# Reworking an antibody Fv against a bacterial nucleotidyltransferase domain: which swaps help, and why?

The target is a nucleotidyltransferase domain-containing protein from bacteria, and the sequence below may be one domain of a longer protein. Enzymes of this broad family typically transfer nucleotide groups onto other molecules.

Target sequence: MVHRIVERFGPEKIILFGSHARGDAGPDSDVDLLVVMPVTGSKRDKMVEIGVALHDIPLPKDIIVTTPEDFEWRKEIVGTIERSAVQEGKVLYARTEYGAIHAPRSRVRAHSPSAA

The surface of interest is mixed. Lys43 and Arg44 form a positive patch beside a loop at Gly41 and Ser42. A helical stretch carries Pro68, Glu69, Asp70, Glu72, Trp73 and Arg74, with Ile77 and Thr80 in the loop beyond it.

The binder is an antibody Fv, numbered sequentially along each chain rather than by an antibody scheme.

Starting design, VH then VL: VH: EVKLHQSGAELVNPGASVKISCKAPGYDFTTIAIEWVKQRPGHGLEWIGEIFPSLNIINYNEKFKDKATFTADTSSNTAYMQLSSLTSDDSAVYYCAKKPFTYWGQGTTVTVSS VL: DIELTQSPSSMYASLGERVTITCKASQDIDKDVNWFQQKPGKSPKTLIYHADNLADGVPSRFSGSGSGQDYSLIISSLEFEDMGIYYCLQSDVRPYTFGGGTKLELK

Structure prediction before any mutation:
Amino acid sequence: MVHRIVERFGPEKIILFGSHARGDAGPDSDVDLLVVMPVTGSKRDKMVEIGVALHDIPLPKDIIVTTPEDFEWRKEIVGTIERSAVQEGKVLYARTEYGAIHAPRSRVRAHSPSAA
Amino acid sequence: EVKLHQSGAELVNPGASVKISCKAPGYDFTTIAIEWVKQRPGHGLEWIGEIFPSLNIINYNEKFKDKATFTADTSSNTAYMQLSSLTSDDSAVYYCAKKPFTYWGQGTTVTVSS
Amino acid sequence: DIELTQSPSSMYASLGERVTITCKASQDIDKDVNWFQQKPGKSPKTLIYHADNLADGVPSRFSGSGSGQDYSLIISSLEFEDMGIYYCLQSDVRPYTFGGGTKLELK
């Protein structure tokens, strides 16, 4: 799931949040993902586009899209998904701008393939 | 907390340009974003757009994309809005605000002479 | 663009009265609603952000509620200093938009 989103949509970050991130998920709980990516149109249309791309995956899932700029201010606001994702979320993917080595304290270690 | 101080009132000729400043001392300017709003009597409030200095992102209201130009100087903690080709419809009070509109500047009155 | 409809457009209220002002959006705006007060010749002062968070330094007699398309600002016991014009604004979908305002006057 995460791998397909990365390859097809090129997000900057994917964060697991909600009950699965807290460790209190039941058998019917959705996998809640926050996808941080540039969007030039509707975030809601992008959510649908990603949902269609994942249609064949049998997991119950809830995909929320935010932009890098909306993520930066909303993560400080009580009651937003972005804040919940920062406080209790688990980073599943993060893109680095400058190379193969990620910072050692990152939840996700990723390499840029473009270092040549 | 962030306090916003805008430049003073402007009286300008039609066709001229004006540049309004919004200074946000006391915080790292790279961690905030600035909103710009127009208020005219009888026309309510209108969102002009916003700037995220640390991300180099600017979002304009389409209505104002050919009227307003946003810049920022992170070394002086100051955001700017330039209004070009001024007409009487541009006479208004202009506000800056800290995203998400939690604090507002004092306003800058622009009067375009006829 | 998202239309915000405030009700009422103006009202009179007595000191100590409970006042409710509503803001209806033309679509779901996910609690991305602020309420602010503006007095004549003054800049806006934010009272409530994200539908129900009280802004710093705002008296606890102010509260906000709502979800989806329907939002309210509540003043539990009106004080003389609460006279002015109240606006809602949405910051969910660009371009951000404002309500038409509610003028609150002492009866």

In the starting model, VH covers Glu69 and Trp73 with Phe52, Leu55, Ile57, Lys99 and Pro100. VL supplies acids: Asp30 and Asp32 pair with the target's Arg74, and Asp92 with its Arg44. VL Arg94 pairs with Asp70, while Tyr49 and His50 lie against Ile77.

Structures and binding effects alike are computed, not measured, and could be wrong. Each candidate below is compared with the running best, the design that any new swaps are added to.

## VH K99F + VL D32F + VL V93W

Predicted affinity was lower for this candidate, so the running best stayed as it was. VH Lys99, in CDR-H3, had rested on the target's Trp73. VL Asp32, in CDR-L1, had formed a salt bridge with Arg74, and VL Val93, in CDR-L3, had only grazed Arg44. The new side chains could not be placed with confidence. Phe32 has no charge to offer Arg74, which may have contributed, but three swaps came together and none can be singled out.

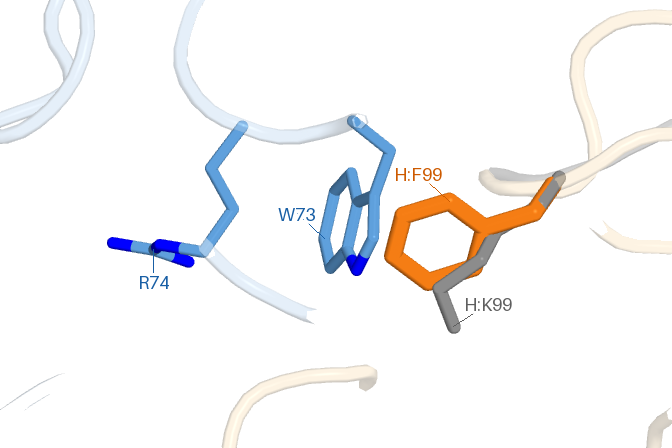
VH K99F, with the old side chain in gray, the new one in orange and target residues Trp73 and Arg74 in blue, the variant laid onto the earlier design's pose. Here and below, any dashes link polar atoms that lie close in one sampled model; the text counts only contacts that most of the models share.

## VL N53L + VL A55N

This pair in CDR-L2 was predicted to bind worse, and neither swap was kept. Asn53 had used its side chain to hydrogen-bond to the backbone of the target's Val78; Ala55 had no steady contact. The model gave no reliable placement for either replacement. Leucine's side chain cannot hydrogen-bond, a likely cost at 53, though this candidate alone cannot separate the two swaps.

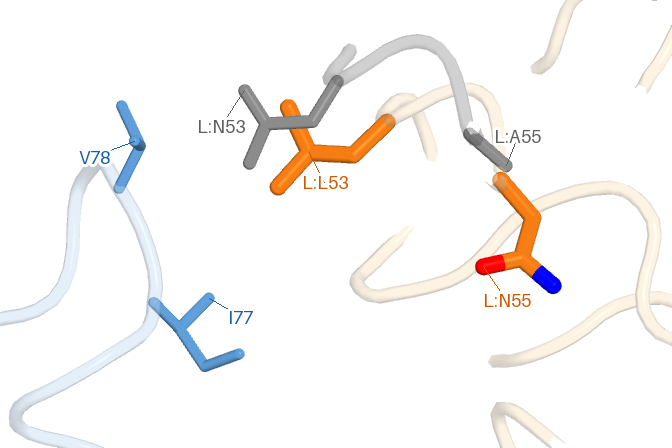
VL N53L and A55N, shown with target residues Ile77 and Val78.

## VL D32E + VL D92Q

The modelled interface deteriorated, and the running best was unchanged. Asp32 (CDR-L1) had been paired with the target's Arg74, and Asp92 (CDR-L3) with Arg44. Glu32 keeps the negative charge on a longer side chain, whereas Gln92 is neutral. Losing the charge opposite Arg44 probably hurt, but no trustworthy pose shows what either new residue did.

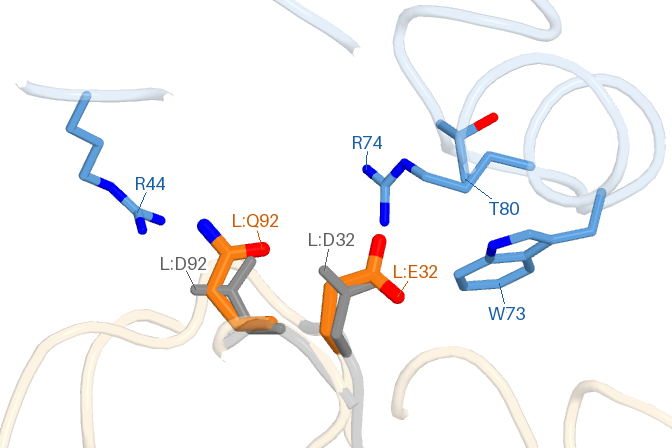
VL D32E and D92Q, shown with target residues Arg44, Trp73, Arg74 and Thr80, the variant laid onto the earlier design's pose.

## VL N53L

On its own, this CDR-L2 swap was computed to be unfavorable and was dropped. The residue replaced was the same Asn53 that hydrogen-bonded to the backbone of the target's Val78. Here nothing else changed, so the predicted loss belongs to leucine at 53 in this pose. The missing hydrogen bond is the simplest inference, although Leu53's own position was uncertain.

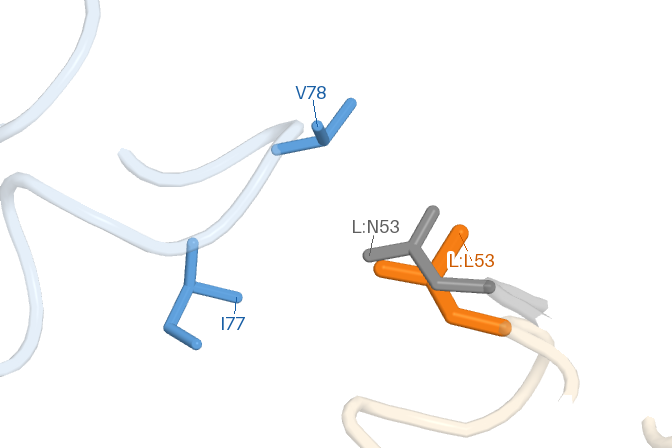
VL N53L, shown with target residues Ile77 and Val78.

## VH F52Y + VL N53D + VL D92L

Together these swaps gave a lower predicted affinity, and the running best held. VH Phe52, in CDR-H2, had sat against the target's Glu69 and Trp73. VL Asn53 had its hydrogen bond to Val78's backbone, and VL Asp92 its salt bridge with Arg44. Leu92 cannot form that salt bridge, a plausible part of the loss. With no dependable pose, the shares of Tyr52 and Asp53 remain unknown.

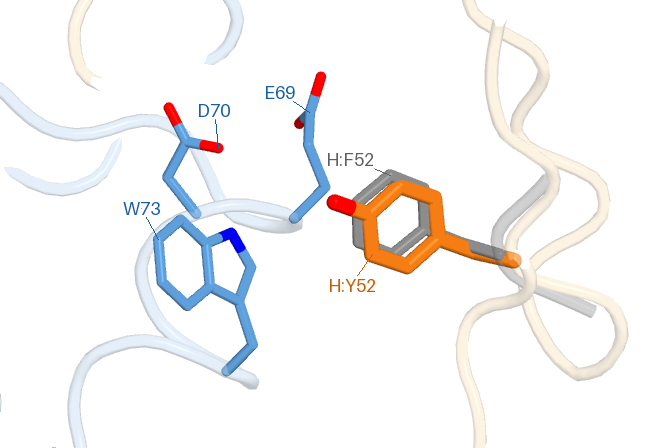
VH F52Y, shown with target residues Glu69, Asp70 and Trp73, the variant laid onto the earlier design's pose.

## VH F52I + VL D32L

This candidate was predicted to bind worse, so neither swap went forward. VH Phe52 had covered the target's Glu69 and Trp73; isoleucine is still nonpolar but has no aromatic ring. VL Asp32 had paired with Arg74, and leucine brings no charge. Either loss could matter, and the model was too unsure of the new side chains to divide the blame.

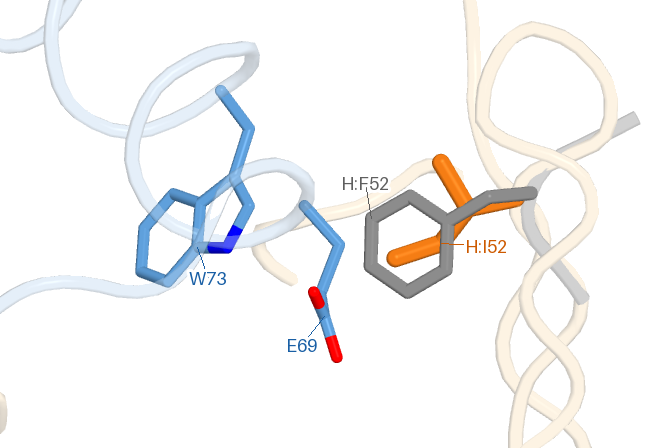
VH F52I, shown with target residues Glu69 and Trp73, the variant laid onto the earlier design's pose.

## VL D92E

Tested alone, this CDR-L3 swap was computed to be unfavorable, leaving the running best in place. Asp92 had made a salt bridge with the target's Arg44. Glutamate carries the same charge on a side chain one carbon longer, so charge by itself was evidently not enough in the prediction. The extra length may fit poorly here, but Glu92's placement was not confident.

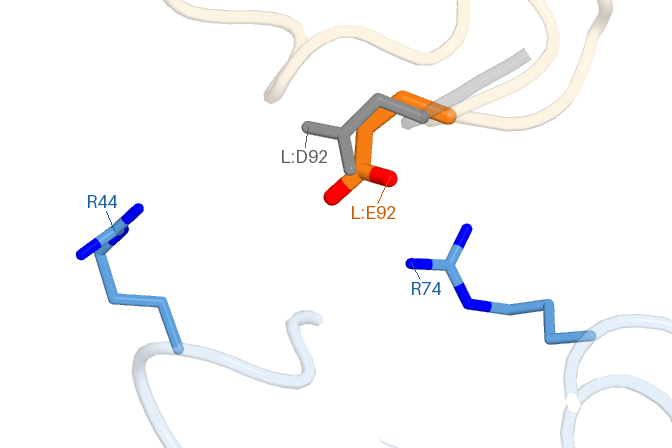
VL D92E, shown with target residues Arg44 and Arg74.

## VH F52Y + VH S54G

The modelled interface deteriorated with these two CDR-H2 swaps, and the running best was retained. Phe52 had packed against the target's Glu69 and Trp73, while Ser54 had no lasting contact. Tyrosine keeps the aromatic ring, so the old contacts do not readily explain the result. Nor do they show whether Tyr52 or Gly54 was responsible, as neither was confidently posed.

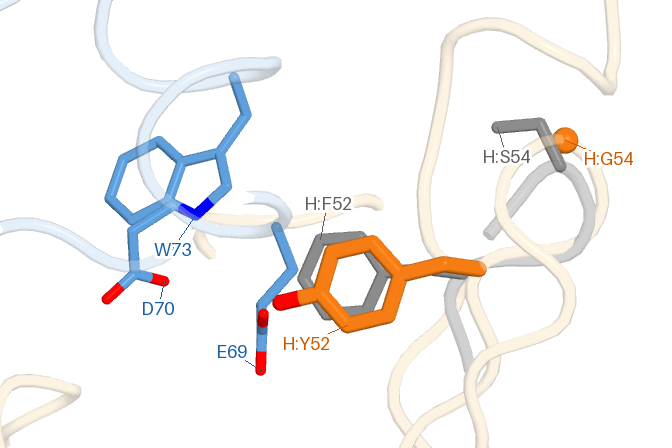
VH F52Y and S54G, shown with target residues Glu69, Asp70 and Trp73.

## VH N59R + VL D32Y + VL S91F

Predicted affinity fell, and all three swaps were set aside. VH Asn59 (CDR-H2) had lightly touched the target's Glu69, and VL Ser91 (CDR-L3) had lightly touched Trp73. VL Asp32 had the firmer role, its salt bridge with Arg74. Tyr32 is uncharged and cannot replace that pairing, which may outweigh any attraction between Arg59 and Glu69. The new contacts could not be resolved.

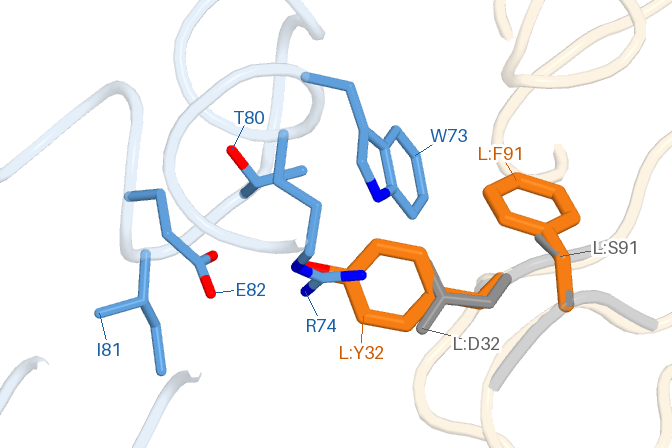
VL D32Y and S91F, shown with target residues Trp73, Arg74, Thr80, Ile81 and Glu82, the variant laid onto the earlier design's pose.

## VH N59T + VL D92S

This pairing was predicted to bind worse than the running best, which did not change. VH Asn59 had made only slight contact with the target's Glu69, whereas VL Asp92 had held a salt bridge with Arg44. Serine is polar but neutral, so loss of that charge pairing is a reasonable suspect. Thr59 may also have contributed; the model settled on no clear pose.

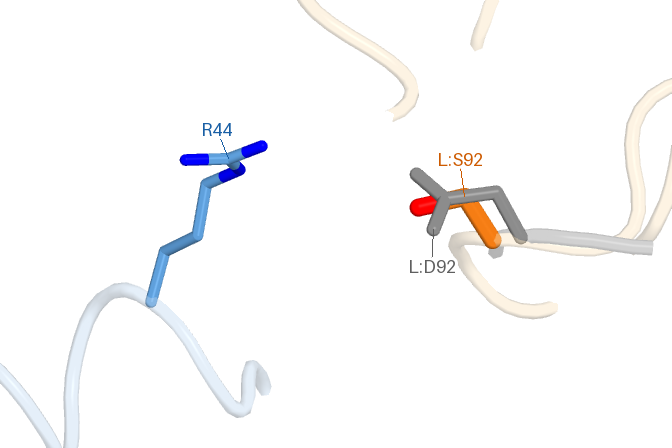
VL D92S, shown with target residue Arg44.

## VL D32A + VL Y49R

The two swaps were jointly computed to be unfavorable, and the running best carried on. Asp32 had paired with the target's Arg74. Tyr49, a framework residue, had lain against Ile77. Alanine removes the charge, and arginine puts a charged side chain where an aromatic one met a nonpolar residue. Both changes look costly, but their separate effects are hidden and the new positions uncertain.

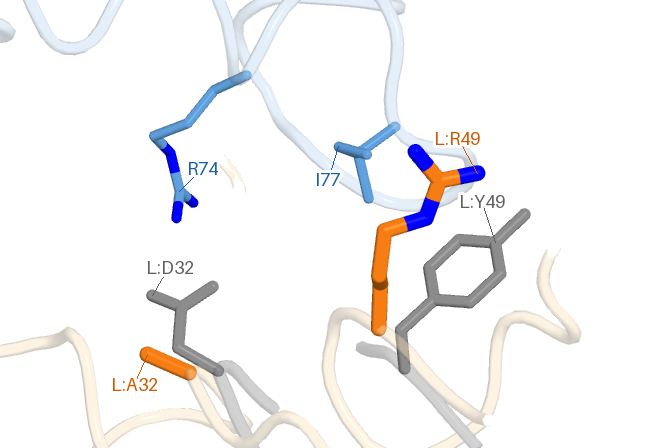
VL Y49R and D32A, shown with target residues Arg74 and Ile77.

## VH A33G

Predicted affinity was higher with this single CDR-H1 swap, and it became part of the running best. Neither Ala33 nor Gly33 had a steady target contact. Instead the modelled pose shifted: VH Asn59 gained a hydrogen bond to the target's Glu69, while VL Asp30 lost its salt bridge with Arg74. Glycine's smaller size may have allowed the shift, but the contacts do not establish that.

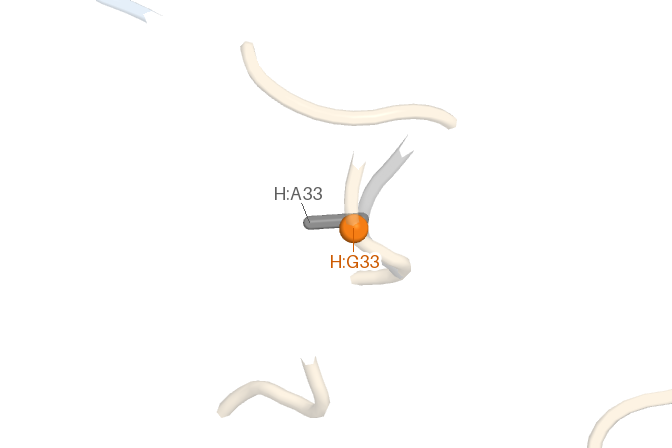
VH A33G, the old binder laid onto the new pose, with no target residue close enough to be drawn.

## VH F52W + VH K99M

The modelled interface improved, and both swaps were carried forward. In CDR-H2, Phe52 had packed against the target's Glu69 and Trp73; Trp52 kept both and added Glu72. In CDR-H3, Met99 still lay on Trp73, as Lys99 had. The pose moved too, bringing VH Leu55 against Pro68 and VL Ser91 against Trp73. Tryptophan's larger aromatic surface may help explain the wider contact, but the gain cannot be assigned to either swap alone.

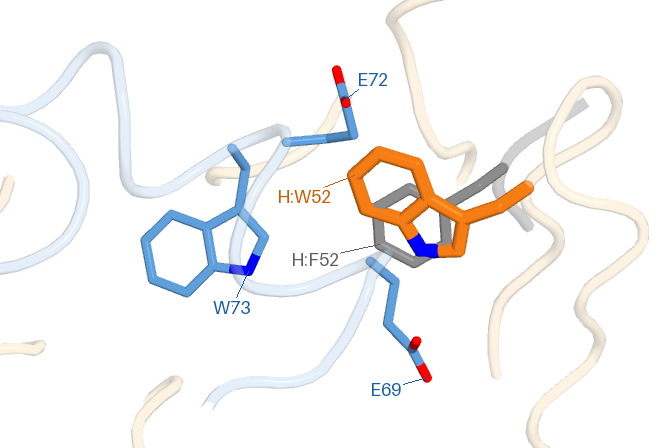
VH F52W, shown with target residues Glu69, Glu72 and Trp73.

## VL A55N + VL S91P + VL V93E

This candidate was predicted to bind far worse, and the running best stood. Ser91 had by now been resting on the target's Trp73, while Ala55 and Val93 had no steady contacts. Losing the Ser91 contact might account for some of the drop, but hardly for its size. No reliable pose was available to show more, and the three swaps cannot be separated.

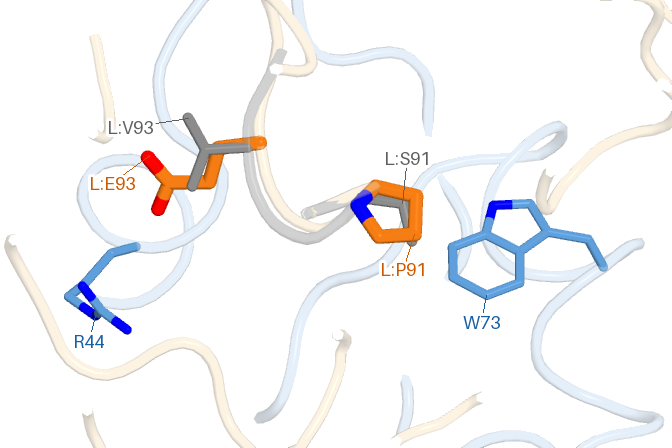
VL S91P and V93E, shown with target residues Arg44 and Trp73, the variant laid onto the earlier design's pose.

## VH L55D + VH I57N

A large fall in predicted affinity followed these CDR-H2 swaps, and neither was retained. Leu55 had covered the target's Pro68 and Glu69, and Ile57 had also packed against Glu69. Asp55 would bring a negative charge towards Glu69, so repulsion is a likely contributor. Asn57 gives up nonpolar surface as well, and the model offered no dependable arrangement from which to weigh the two.

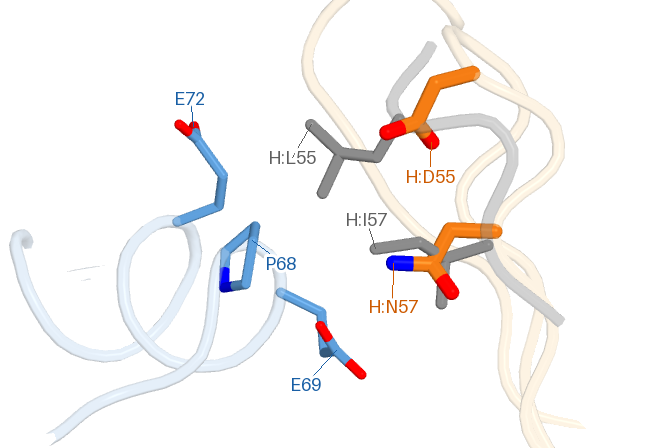
VH L55D and I57N, shown with target residues Pro68, Glu69 and Glu72, the variant laid onto the earlier design's pose.

## VH T31K + VL N53L + VL Y96F

The trio was predicted to bind better and became the running best. VH residue 31 (CDR-H1) grazed the target's Glu72 both as threonine and as lysine. VL residue 53 lightly touched Ile77 and Val78 before and after, while Phe96 (CDR-L3) lost Tyr96's slight contacts with Asp70 and Trp73. The pose shifted, but these contacts do not explain the gain. N53L had looked unfavorable alone, when Asn53 still held its hydrogen bond; that bond was already absent from this running best, so leucine may have had less to lose.

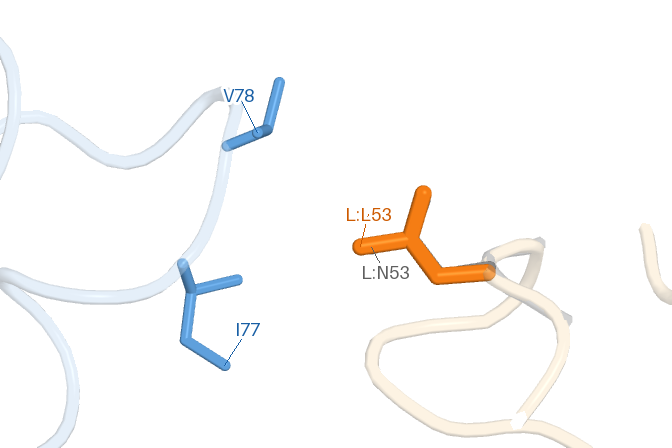
VL N53L, shown with target residues Ile77 and Val78, the old binder laid onto the new pose.

## VL I29V + VL H50L

Predicted affinity rose again, and both swaps were kept. Val29 (CDR-L1) lightly touched the target's Arg44, where Ile29 had no steady contact. In CDR-L2, His50 had packed on Ile77; Leu50 packed on Trp73 instead.

The pose shift brought VL Asp28 to Arg44, through both a backbone hydrogen bond and a salt bridge, and set Asp30 against Arg44. In exchange, VL lost the Asp30 pairing with Arg74, the Ser91 contact with Trp73 and the Arg94 salt bridge with Asp70. The added acidic contacts with Arg44 may have outweighed those losses, though the swaps' individual shares are unknown.

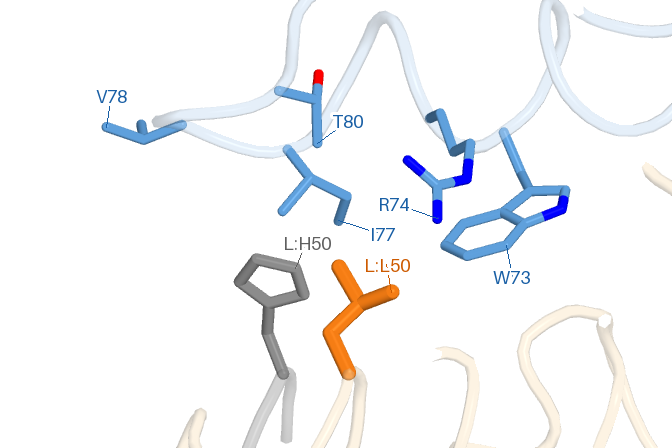
VL H50L, shown with target residues Trp73, Arg74, Ile77, Val78 and Thr80.

## VH P100T + VL V93K

The computed result was strongly unfavorable, and the running best remained in place. VH Pro100, in CDR-H3, had packed against the target's Trp73, and VL Val93, in CDR-L3, against Gly41. Threonine is more polar than proline and may suit Trp73 less well. Lys93 could equally be at fault, since the swaps came together and neither new side chain had a clear pose.

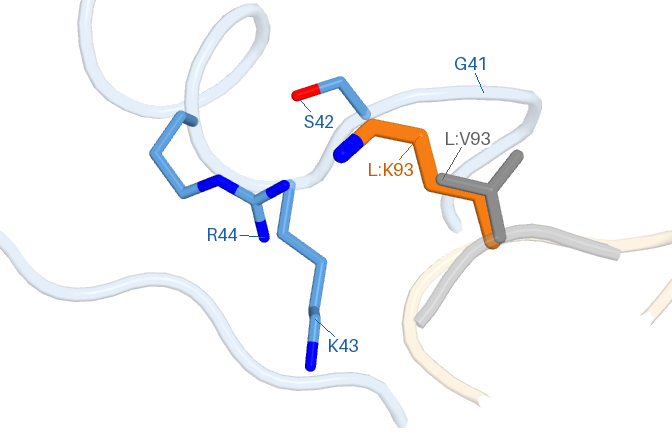
VL V93K, shown with target residues Gly41, Ser42, Lys43 and Arg44, the variant laid onto the earlier design's pose.

## The overall best

The best design is the one reached with I29V + H50L. It combines VH T31K + A33G + F52W + K99M with VL I29V + H50L + N53L + Y96F, and its predicted affinity is far higher than the starting design's.

Final design, VH then VL: VH: EVKLHQSGAELVNPGASVKISCKAPGYDFTKIGIEWVKQRPGHGLEWIGEIWPSLNIINYNEKFKDKATFTADTSSNTAYMQLSSLTSDDSAVYYCAKMPFTYWGQGTTVTVSS VL: DIELTQSPSSMYASLGERVTITCKASQDVDKDVNWFQQKPGKSPKTLIYLADLLADGVPSRFSGSGSGQDYSLIISSLEFEDMGIYYCLQSDVRPFTFGGGTKLELK

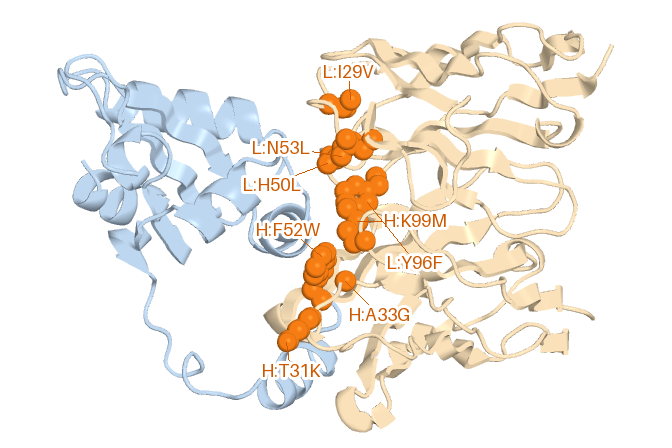
The whole final complex, with the target in pale blue, the binder in pale orange and the side chains that differ from the start as orange spheres.

## What this target wants from a binder

The predictions favor a broad, largely nonpolar VH surface over the target's Glu69 and Trp73. In the final model, Trp52, Leu55, Ile57, Met99 and Pro100 provide it, and Asn59 adds a hydrogen bond to Glu69. At VH 52, tryptophan was part of a gain, while tyrosine and isoleucine appeared only in losing combinations; an aromatic ring alone therefore may not be enough. Polar replacements at 55 and 57 are best avoided, especially an acid near Glu69. VH Glu50 already places a like charge there, a possible weak point that was never tested.

VL should present acids to the basic residues. Asp28, Asp30 and Asp92 pair with Arg44, Asp92 also reaches Lys43, and Asp32 pairs with Lys43 and Arg74. Every replacement tried at 32 or 92 lost, including glutamate. Only D92E was tested alone, so the case for aspartate is clearest at 92.

Near Trp73 and Ile77, the predictions favor leucine at VL 50 and an unchanged Tyr49, though both inferences rest on combined swaps. Leucine at VL 53 depends on context: unfavorable alone in the early pose, yet part of a later gain. Val93 is best left as it is, since tryptophan, glutamate and lysine all appeared in losing combinations.

Finally, A33G shows that a residue without direct contact can still matter, so a new pose is a good reason to re-examine earlier conclusions.